# Substitutions in an antibody Fv against a homeodomain-like protein

The binder covers the N-terminus and neighbouring helices and loops of a homeodomain-like domain-containing protein from Rhodobacterales, a surface mixing aromatic and charged side chains. All structures and binding outcomes here are computed, not measured.

Target: MAFTYRETQIVKGMLDRGDKQHDIASYFGVNGGRVAEVSTGKCDYPNAQPFPEAKLPPPGSYVGAKTVFEIKEVLLEARELIEEAGNPEGDGAVAIDAIDTAIEKLD

Starting Fv: VH: QVQLVQSGAEVKKPGASVKVSCKASGYTYFRPFLHWVRQAPGQGLEWMGETMLQLPFVTYNEKFKGKATMTRDTSTSTAYMELSSLRSEDTAVYYCTIADGDTDSLAYWGQGTLVTVSS VL: DIVMTQTPLSLSVTPGQPASISCRSSQSVLSKDGDNFLEWYLQKPGQSPKLLIYKASNRYSGVPDRFSGSGSGTDFTLKISRVEAEDVGVYYCFQNLSVPYTFGQGTKLEIK

The two are predicted to dock like this:
Amino acid sequence: MAFTYRETQIVKGMLDRGDKQHDIASYFGVNGGRVAEVSTGKCDYPNAQPFPEAKLPPPGSYVGAKTVFEIKEVLLEARELIEEAGNPEGDGAVAIDAIDTAIEKLD
Amino acid sequence: QVQLVQSGAEVKKPGASVKVSCKASGYTYFRPFLHWVRQAPGQGLEWMGETMLQLPFVTYNEKFKGKATMTRDTSTSTAYMELSSLRSEDTAVYYCTIADGDTDSLAYWGQGTLVTVSS
Amino acid sequence: DIVMTQTPLSLSVTPGQPASISCRSSQSVLSKDGDNFLEWYLQKPGQSPKLLIYKASNRYSGVPDRFSGSGSGTDFTLKISRVEAEDVGVYYCFQNLSVPYTFGQGTKLEIK
Repeated sequence: MAFTYRETQIVKGMLDRGDKQHDIASYFGVNGGRVAEVSTGKCDYPNAQPFPEAKLPPPGSYVGAKTVFEIKEVLLEARELIEEAGNPEGDGAVAIDAIDTAIEKLD
Repeated sequence: QVQLVQSGAEVKKPGASVKVSCKASGYTYFRPFLHWVRQAPGQGLEWMGETMLQLPFVTYNEKFKGKATMTRDTSTSTAYMELSSLRSEDTAVYYCTIADGDTDSLAYWGQGTLVTVSS
Repeated sequence: DIVMTQTPLSLSVTPGQPASISCRSSQSVLSKDGDNFLEWYLQKPGQSPKLLIYKASNRYSGVPDRFSGSGSGTDFTLKISRVEAEDVGVYYCFQNLSVPYTFGQGTKLEIK
């Protein structure tokens, strides 16, 4: 999935700020080639205006963000199925507590 | 199918604070932008700011900087907006809305939360 | 800030007749990549706003083809070819090129 106009503005702003391409890729949860495409103008919005530094996300490493999101989605789906089974106070309640604990640890 | 469910109506006195919640579900896009829009009684729509639901990002309309604080809880896919030092002119319906992942347009809207500030 | 000015502010239309709403921006909303970041929304009575048109002329999924958008740069038009009773509400233009994103003041459409 290509970067949208707004995402391209953020990527360009982070590049202008001097962020490393691999850190930007980790922030967005994308392959580093996607960021390199923005850097070289080989993207959908090569002329997008960079966001100013004050409107950018903080710099830093964002290792594993997409994986954490995907794991949380699976856990939330399992949680819904247990609630729909209609045993929220017995074994279902124990399972829901375990799922909620796992989600909290992923934060 | 994307759904946004907001917290219920609130009645507050001047000087108090309120925290409106917006729980999102059904989105498959990892990086959804979530916006807050207000509508005072009988008035038009006014954009307040945006955040990302899953990533640290926030941009405020300068008009609301210091009044509004936009946060999120990634574990529950819930966005929050806190309004501080409430005044009568803060009486409005507050909407959350999620941008379409392909177009950035405001495609998905919550039902709105009426915040009433009165003595 | 980009100011969005709509005309008329109120419109009364006989069912089956066309309607036209104008939106003018104080600055161009045409990006350097050639996209107009101008959208149209309808807020029906008692409801949340609904997206109709994005990038000036593209109908969002599920929007009837009697709605069309046109214009570029600073002058934009929403047209309804044949107004129906369900089209009653307030129409807003919206720019999302430059922060702060801004709405027009709204155009109330009523049936005569």

H: and L: mark the binder's heavy and light chains, each numbered sequentially; unprefixed residues are the target's. Each mutant is compared with the parent, the best design so far.

## H:F30Y, L:D33S, L:F37L

Problem: Is the predicted effect on affinity enhancing, neutral or detrimental?

Solution: Strongly detrimental, with no reliable pose. In the parent, H:Phe30 packs against Phe28, Ala65 and Lys66, L:Asp33 hydrogen-bonds to Asn47 and Ala48, and L:Phe37 meets Tyr5. Serine may be too short for those bonds, but no substitution is isolated.

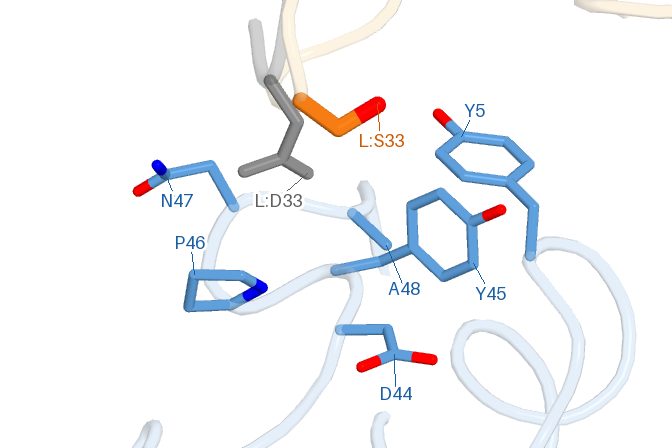
L:D33S, overlaid on the parent's pose near Tyr45, Asn47 and Ala48, with the old side chain gray, the new orange and target residues blue. Here and below, any dashes link polar atoms that lie close in one sampled model; the text follows the consensus of the predictions, so the two can differ.

## H:Y29R, H:F33V, H:T59M

Problem: Is predicted binding better after these substitutions?

Solution: No, it is worse. H:Arg29 trades Met1 packing and a Glu7 hydrogen bond for a Glu7 salt bridge, and H:Met59 reaches Phe51 and Lys55. Valine loses H:Phe33's contacts with Arg6, Glu7 and Ile10, and H:Pro56 loses its bond to Tyr27. The gains apparently fail to compensate.

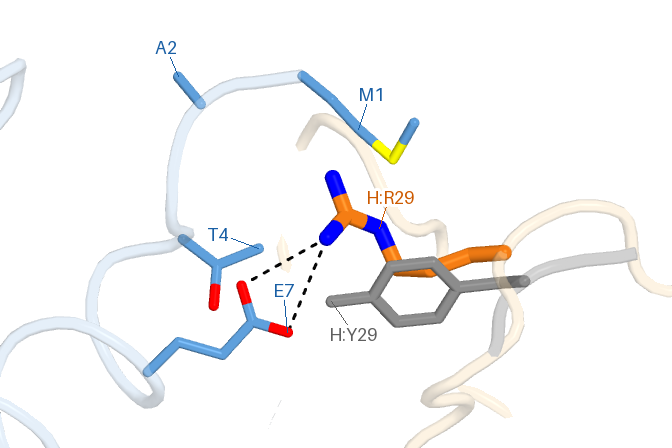
H:Y29R beside Met1 and Glu7.

## H:F33Q, H:F57L, H:D104W

Problem: If these substitutions were made, would predicted binding suffer?

Solution: Yes, severely, and the pose becomes uncertain. Both phenylalanines pack against Ile10 in the parent, with H:Phe57 also covering Phe51 and Pro57. Removing their rings may weaken this hydrophobic cluster, while tryptophan may crowd the spot where H:Asp104 bonds to Thr4 and Arg6.

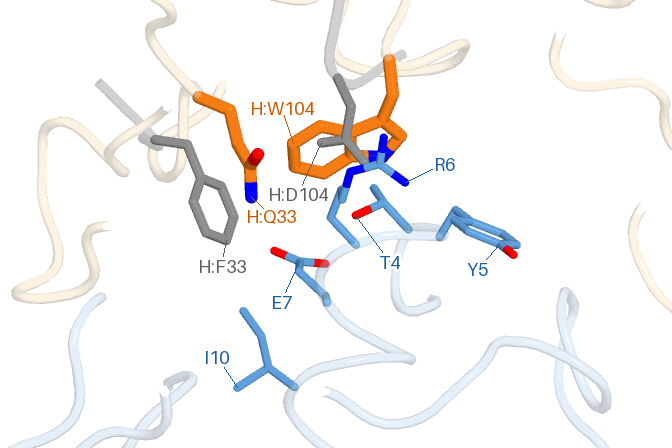
H:D104W and H:F33Q near Thr4, Arg6 and Ile10.

## H:Y29F, H:R31G, L:D35S

Problem: Does this mutant hurt predicted binding?

Solution: Yes, badly; no dependable pose emerges. H:Phe29 lacks the hydroxyl that could bond to Glu7, and glycine cannot reproduce H:Arg31's Glu7 salt bridge or Phe28 packing. L:Asp35 only grazes Tyr45, so contacts say little about its share.

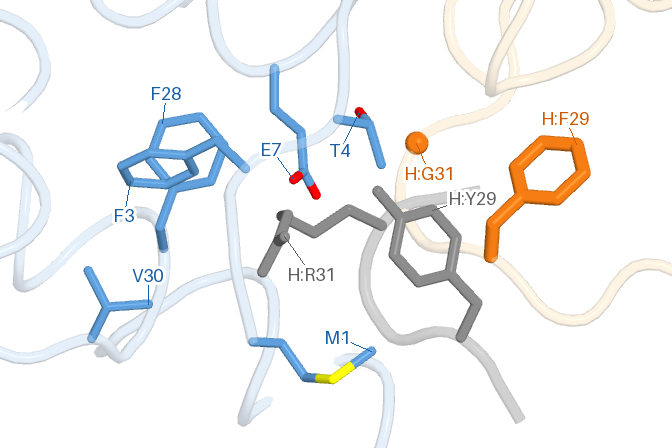
H:R31G and H:Y29F near Met1, Glu7 and Phe28.

## H:L55K, H:P56E, L:D33S

Problem: Is this mutant predicted to improve on the parent?

Solution: No, it is a large step backward, without a trustworthy pose. H:Leu55 and H:Pro56 in CDR-H2 normally lie against Tyr27, where charged replacements may be costly to bury. L:Asp33 is also lost again, so the cause remains ambiguous.

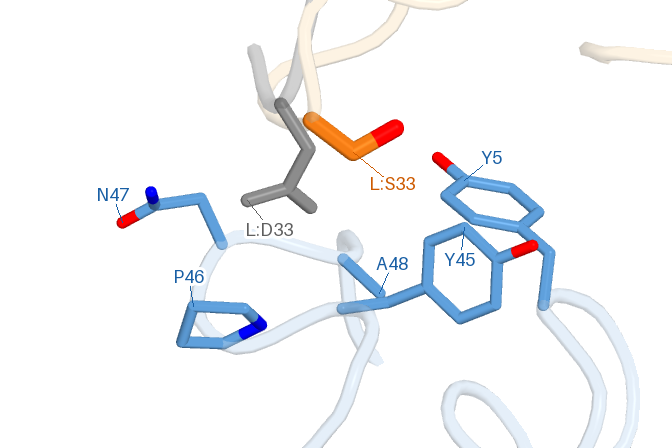
L:D33S, overlaid on the parent's pose near Tyr45 and Asn47.

## H:M52L, H:D104G, L:Y101W

Problem: Would you classify the predicted effect as enhancing, neutral or detrimental?

Solution: Enhancing, and this mutant becomes the parent. H:Leu52 packs against Tyr27, which methionine only brushed, and H:Pro56 gains Pro58. L:Trp101 keeps the Arg6 packing without tyrosine's hydrogen bond. H:Gly104 gives up the bonds to Thr4 and Arg6, and H:Tyr29 loses its bond to Glu7. Better packing plausibly outweighs these polar losses.

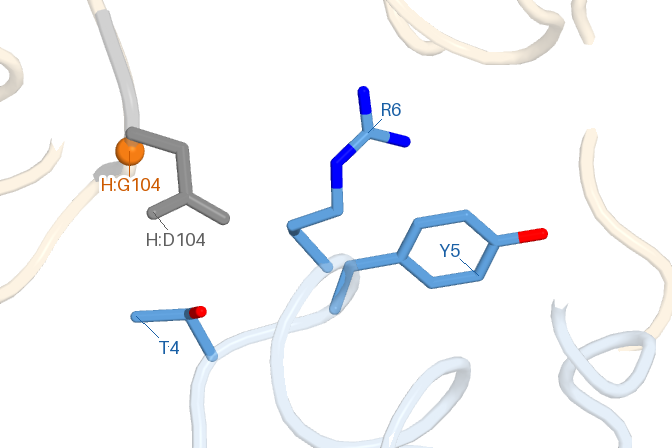
H:D104G beside Thr4, Tyr5 and Arg6.

## H:V58E, H:D102Y, L:P100T

Problem: Is binding expected to be better after these substitutions?

Solution: Better, yes, and all three carry forward. In CDR-H3, H:Tyr102 packs against Met1, whereas aspartate only skimmed Thr4. H:Glu58 and L:Thr100 make little or no contact, but H:Glu62 gains a Lys55 salt bridge, and the L:Ser98 and L:Val99 backbones bond to Arg6. Replacing proline may let CDR-L3 adjust.

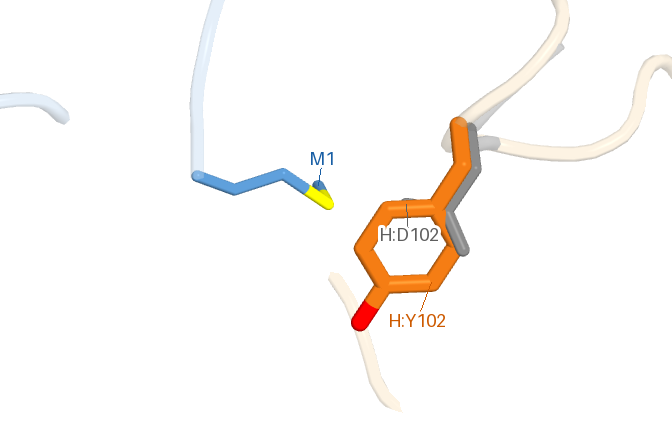
H:D102Y beside Met1.

## H:F30W, H:R31M, H:Q54V

Problem: With these substitutions, would predicted binding suffer?

Solution: No, it holds steady, and the parent stays. H:Trp30 keeps most of phenylalanine's packing and bonds to the Phe28 backbone. H:Met31 loses arginine's Phe28 bond and Glu7 salt bridge but packs against Tyr27 and Phe28, suggesting that bulk can stand in for charge. H:Val54 retains the Phe69 contact.

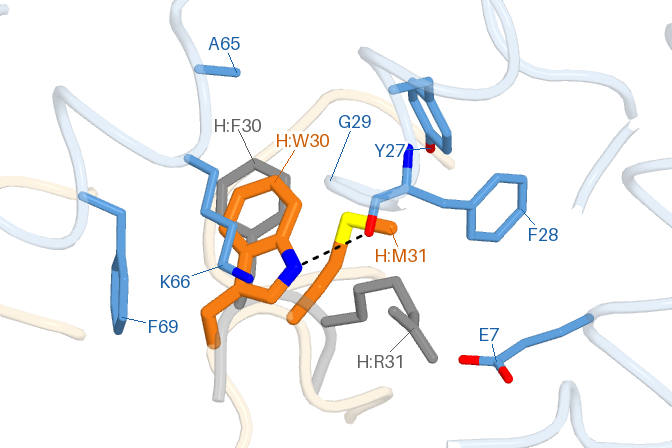
H:F30W and H:R31M near Glu7, Phe28 and Phe69.

## H:F57Q, H:Y102F, L:D33G

Problem: Do these substitutions hurt modelled binding?

Solution: Yes, greatly. H:Gln57 bonds to the Lys55 backbone but abandons Ile10 and Phe51, while H:Pro56 loses Tyr27, Pro58 and Tyr62. H:Phe102 leaves Met1, and L:Gly33 loses aspartate's packing and Asn47 bonds. Both chains seem to lose their grip.

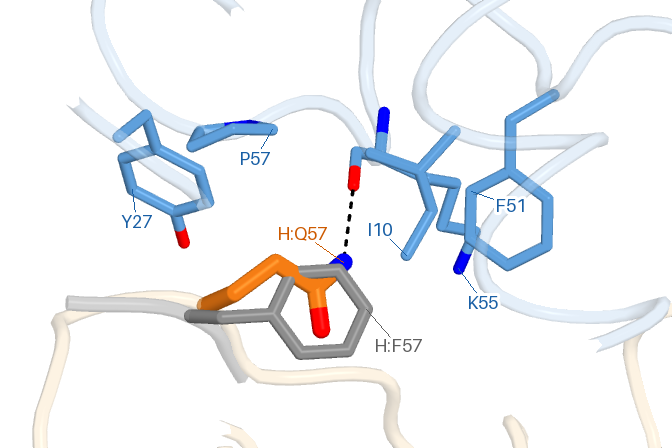
H:F57Q near Ile10, Phe51 and Lys55.

## H:T59K, L:D35S, L:W101L

Problem: Is this mutant a predicted improvement?

Solution: No, it falls far behind and has no convincing pose. Lysine replaces a threonine resting on Phe51 and may repel nearby Lys55. Leucine offers Arg6 no aromatic face, unlike L:Trp101. The loss of L:Asp35 may also contribute.

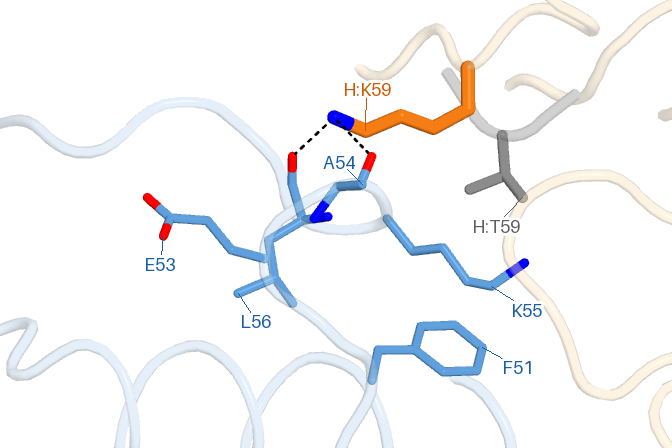
H:T59K near Phe51 and Lys55.

## H:G104D, L:F37G, L:L97F

Problem: Is the computed effect on affinity enhancing, neutral or detrimental?

Solution: Detrimental. H:Asp104 bonds to Thr4, Tyr5 and Arg6, and L:Phe97 maintains leucine's Tyr5 contact. However, glycine removes L:Phe37's packing against Tyr5 and Tyr45, perhaps leaving a gap that new hydrogen bonds cannot offset.

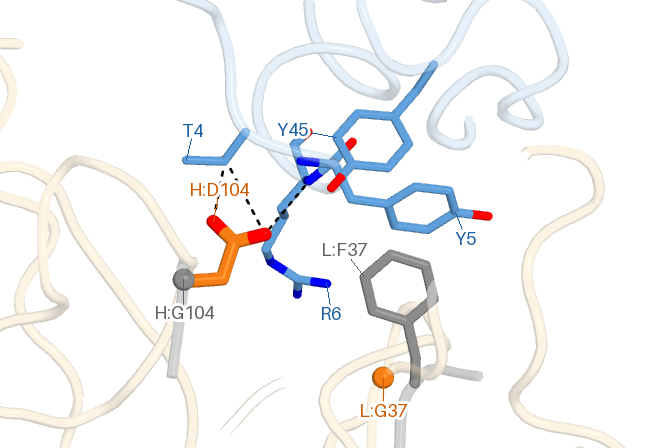
H:G104D and L:F37G near Thr4, Tyr5 and Tyr45.

## H:F33S, H:Y102Q, L:F37L

Problem: Is modelled binding better in this mutant?

Solution: Not better; about unchanged, so the parent stays. H:Ser33 loses Glu7 and Ile10, yet H:Gln102 still meets Met1, and L:Leu37 keeps Tyr5 while releasing Tyr45. None of the three rings appears indispensable, although new contacts elsewhere, including H:Leu55 with Tyr62, may compensate.

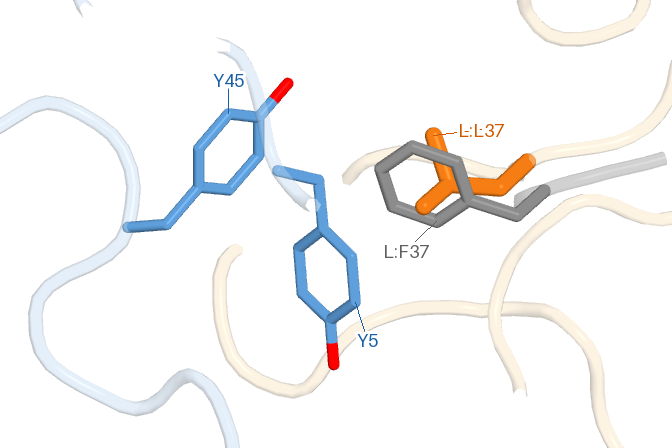
L:F37L beside Tyr5 and Tyr45.

## H:Y27F, H:Q54W, H:P56I

Problem: If these substitutions were made, would computed binding suffer?

Solution: No, it stays about level, and nothing carries forward. H:Ile56 preserves the backbone bond to Tyr27 and packing against Pro58, though not Tyr62. Both other substituted positions lose Phe69, as does H:Phe30, suggesting that this contact is dispensable.

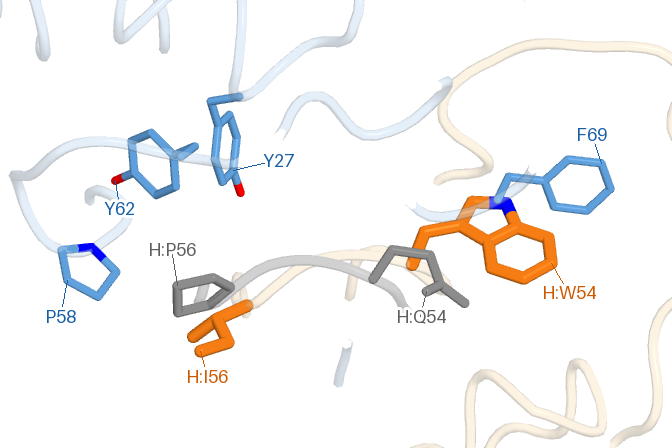
H:P56I and H:Q54W near Tyr27, Pro58 and Phe69.

## H:F30Y, H:F33R, H:Q54V

Problem: Does this combination hurt predicted binding?

Solution: Yes, severely, leaving the pose unresolved. H:Q54V was tolerated earlier, so suspicion falls on the others. Tyrosine's hydroxyl may fit poorly in H:Phe30's site around Phe28 and Ala65, while H:Arg33 brings charge toward Ile10 and Arg6.

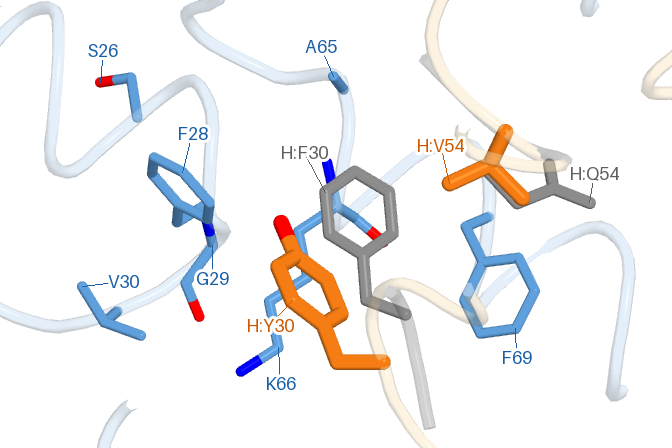
H:F30Y and H:Q54V, overlaid on the parent's pose near Phe28, Ala65 and Phe69.

## H:E50D, H:T59I, L:K32R

Problem: Is this mutant expected to improve on the parent?

Solution: No, it is roughly equal and is not kept. H:Asp50 preserves the Arg6 salt bridge, H:Ile59 adds Lys55 to its Phe51 contact, and L:Arg32 bonds to Asn47 and Gln49. Losses elsewhere, including H:Phe57 against Pro57, may cancel these gains.

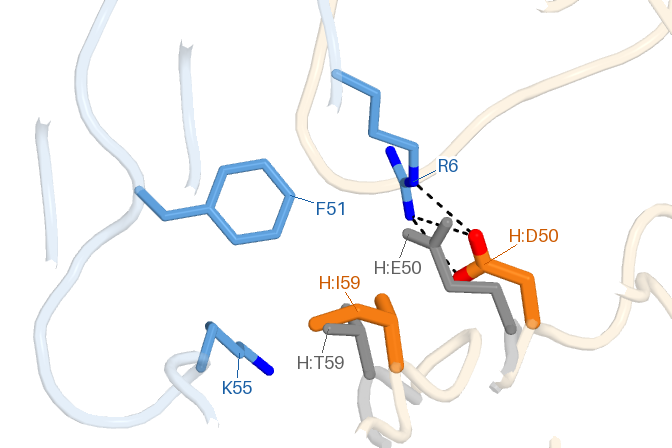
H:T59I and H:E50D near Arg6, Phe51 and Lys55.

## H:Q54F, L:D35N, L:T100P

Problem: Is the predicted effect enhancing, neutral or detrimental?

Solution: Strongly detrimental. The pose shifts, H:Phe54 largely leaves Phe69, and the H:Glu62 salt bridge to Lys55 breaks. L:Asn35 and L:Pro100 make as little contact as their predecessors. Local contacts explain this poorly; altered loop shape is one possibility.

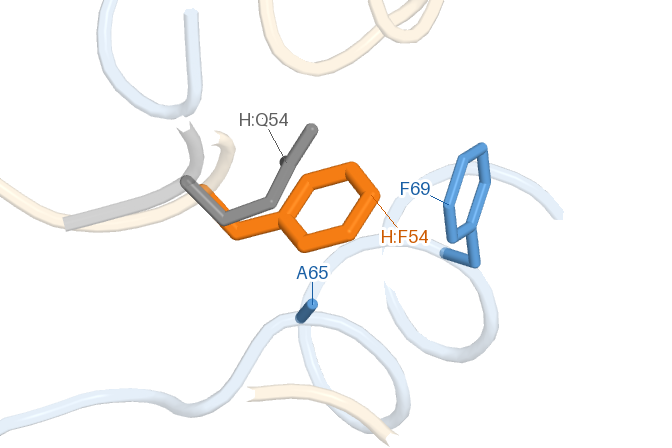
H:Q54F beside Ala65 and Phe69.

## H:Y29S, H:Q54N, H:G104D

Problem: Is predicted binding better with these substitutions?

Solution: Not better; essentially unchanged, so the parent stays. H:Ser29 loses Met1, H:Asn54 keeps Phe69, and H:Asp104 again bonds to Thr4, Tyr5 and Arg6. Aspartate thus seems acceptable here, which cautions against crediting glycine for the earlier gain.

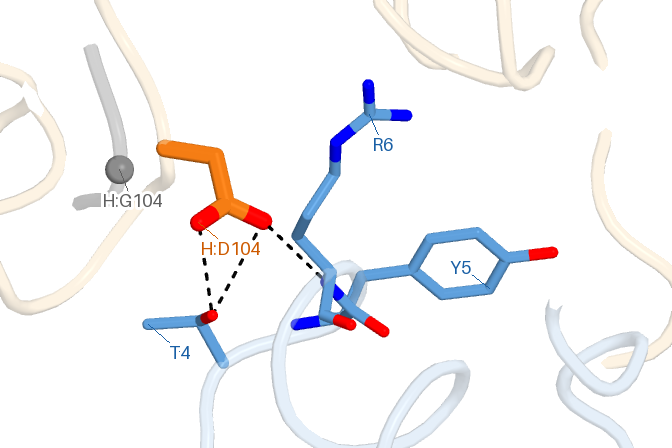
H:G104D beside Thr4, Tyr5 and Arg6.

## H:R31Y, H:P56V, H:G101T

Problem: Would modelled binding suffer with these substitutions?

Solution: No, it holds steady, and the parent remains. H:Tyr31 replaces the salt bridge with packing against Glu7, Phe28 and Val30, again suggesting that bulk suffices. H:Val56 keeps the backbone bond to Tyr27 but loses Pro58 and Tyr62. H:Thr101, like glycine, only grazes Met1 and Thr4.

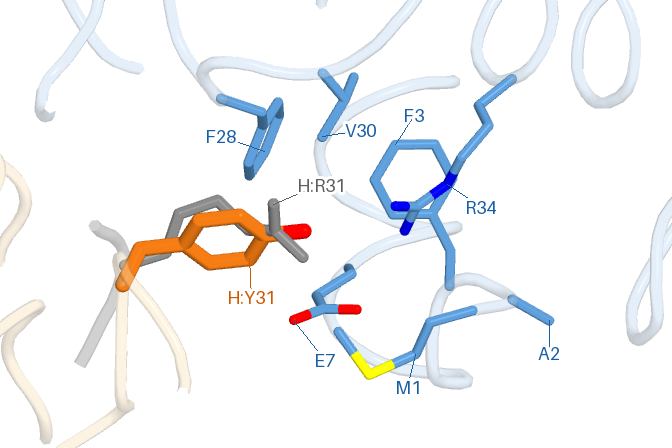
H:R31Y near Glu7, Phe28 and Val30.

## What the predictions favor

The best design carries H:M52L, H:V58E, H:D102Y, H:D104G, L:P100T and L:Y101W. It is predicted to bind far better than the start, with a confidently modelled interface.

Final Fv: VH: QVQLVQSGAEVKKPGASVKVSCKASGYTYFRPFLHWVRQAPGQGLEWMGETLLQLPFETYNEKFKGKATMTRDTSTSTAYMELSSLRSEDTAVYYCTIADGYTGSLAYWGQGTLVTVSS VL: DIVMTQTPLSLSVTPGQPASISCRSSQSVLSKDGDNFLEWYLQKPGQSPKLLIYKASNRYSGVPDRFSGSGSGTDFTLKISRVEAEDVGVYYCFQNLSVTWTFGQGTKLEIK

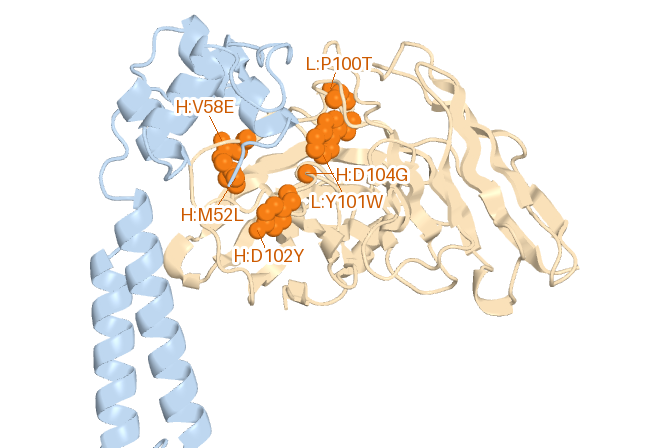
The final complex, with the target pale blue, the binder pale orange and substituted side chains as orange spheres.

Because substitutions came in groups, each preference is an inference. The predictions favor hydrophobic cover for the target's aromatic patches: H:Phe57 over Ile10 and Phe51, nonpolar residues at H:52, H:55 and H:56 around Tyr27, and phenylalanine or tryptophan at H:30 beside a long or bulky H:31 on Phe28. Tyr5 suits phenylalanine or leucine at L:37.

Among polar partners, they favor an acid at H:50 and an aromatic ring at L:101 for Arg6, H:Glu62 for Lys55, and L:Asp33 for the Asn47 loop. L:Asp35 and L:Thr100 also seem worth keeping despite their scant contacts.

The predictions disfavor charges at H:55 and H:56, lysine at H:59, tyrosine at H:30, glycine at H:31 or L:37, and replacing H:Phe57 or L:Asp33. Extra hydrogen bonds or salt bridges alone do not reliably improve predicted binding.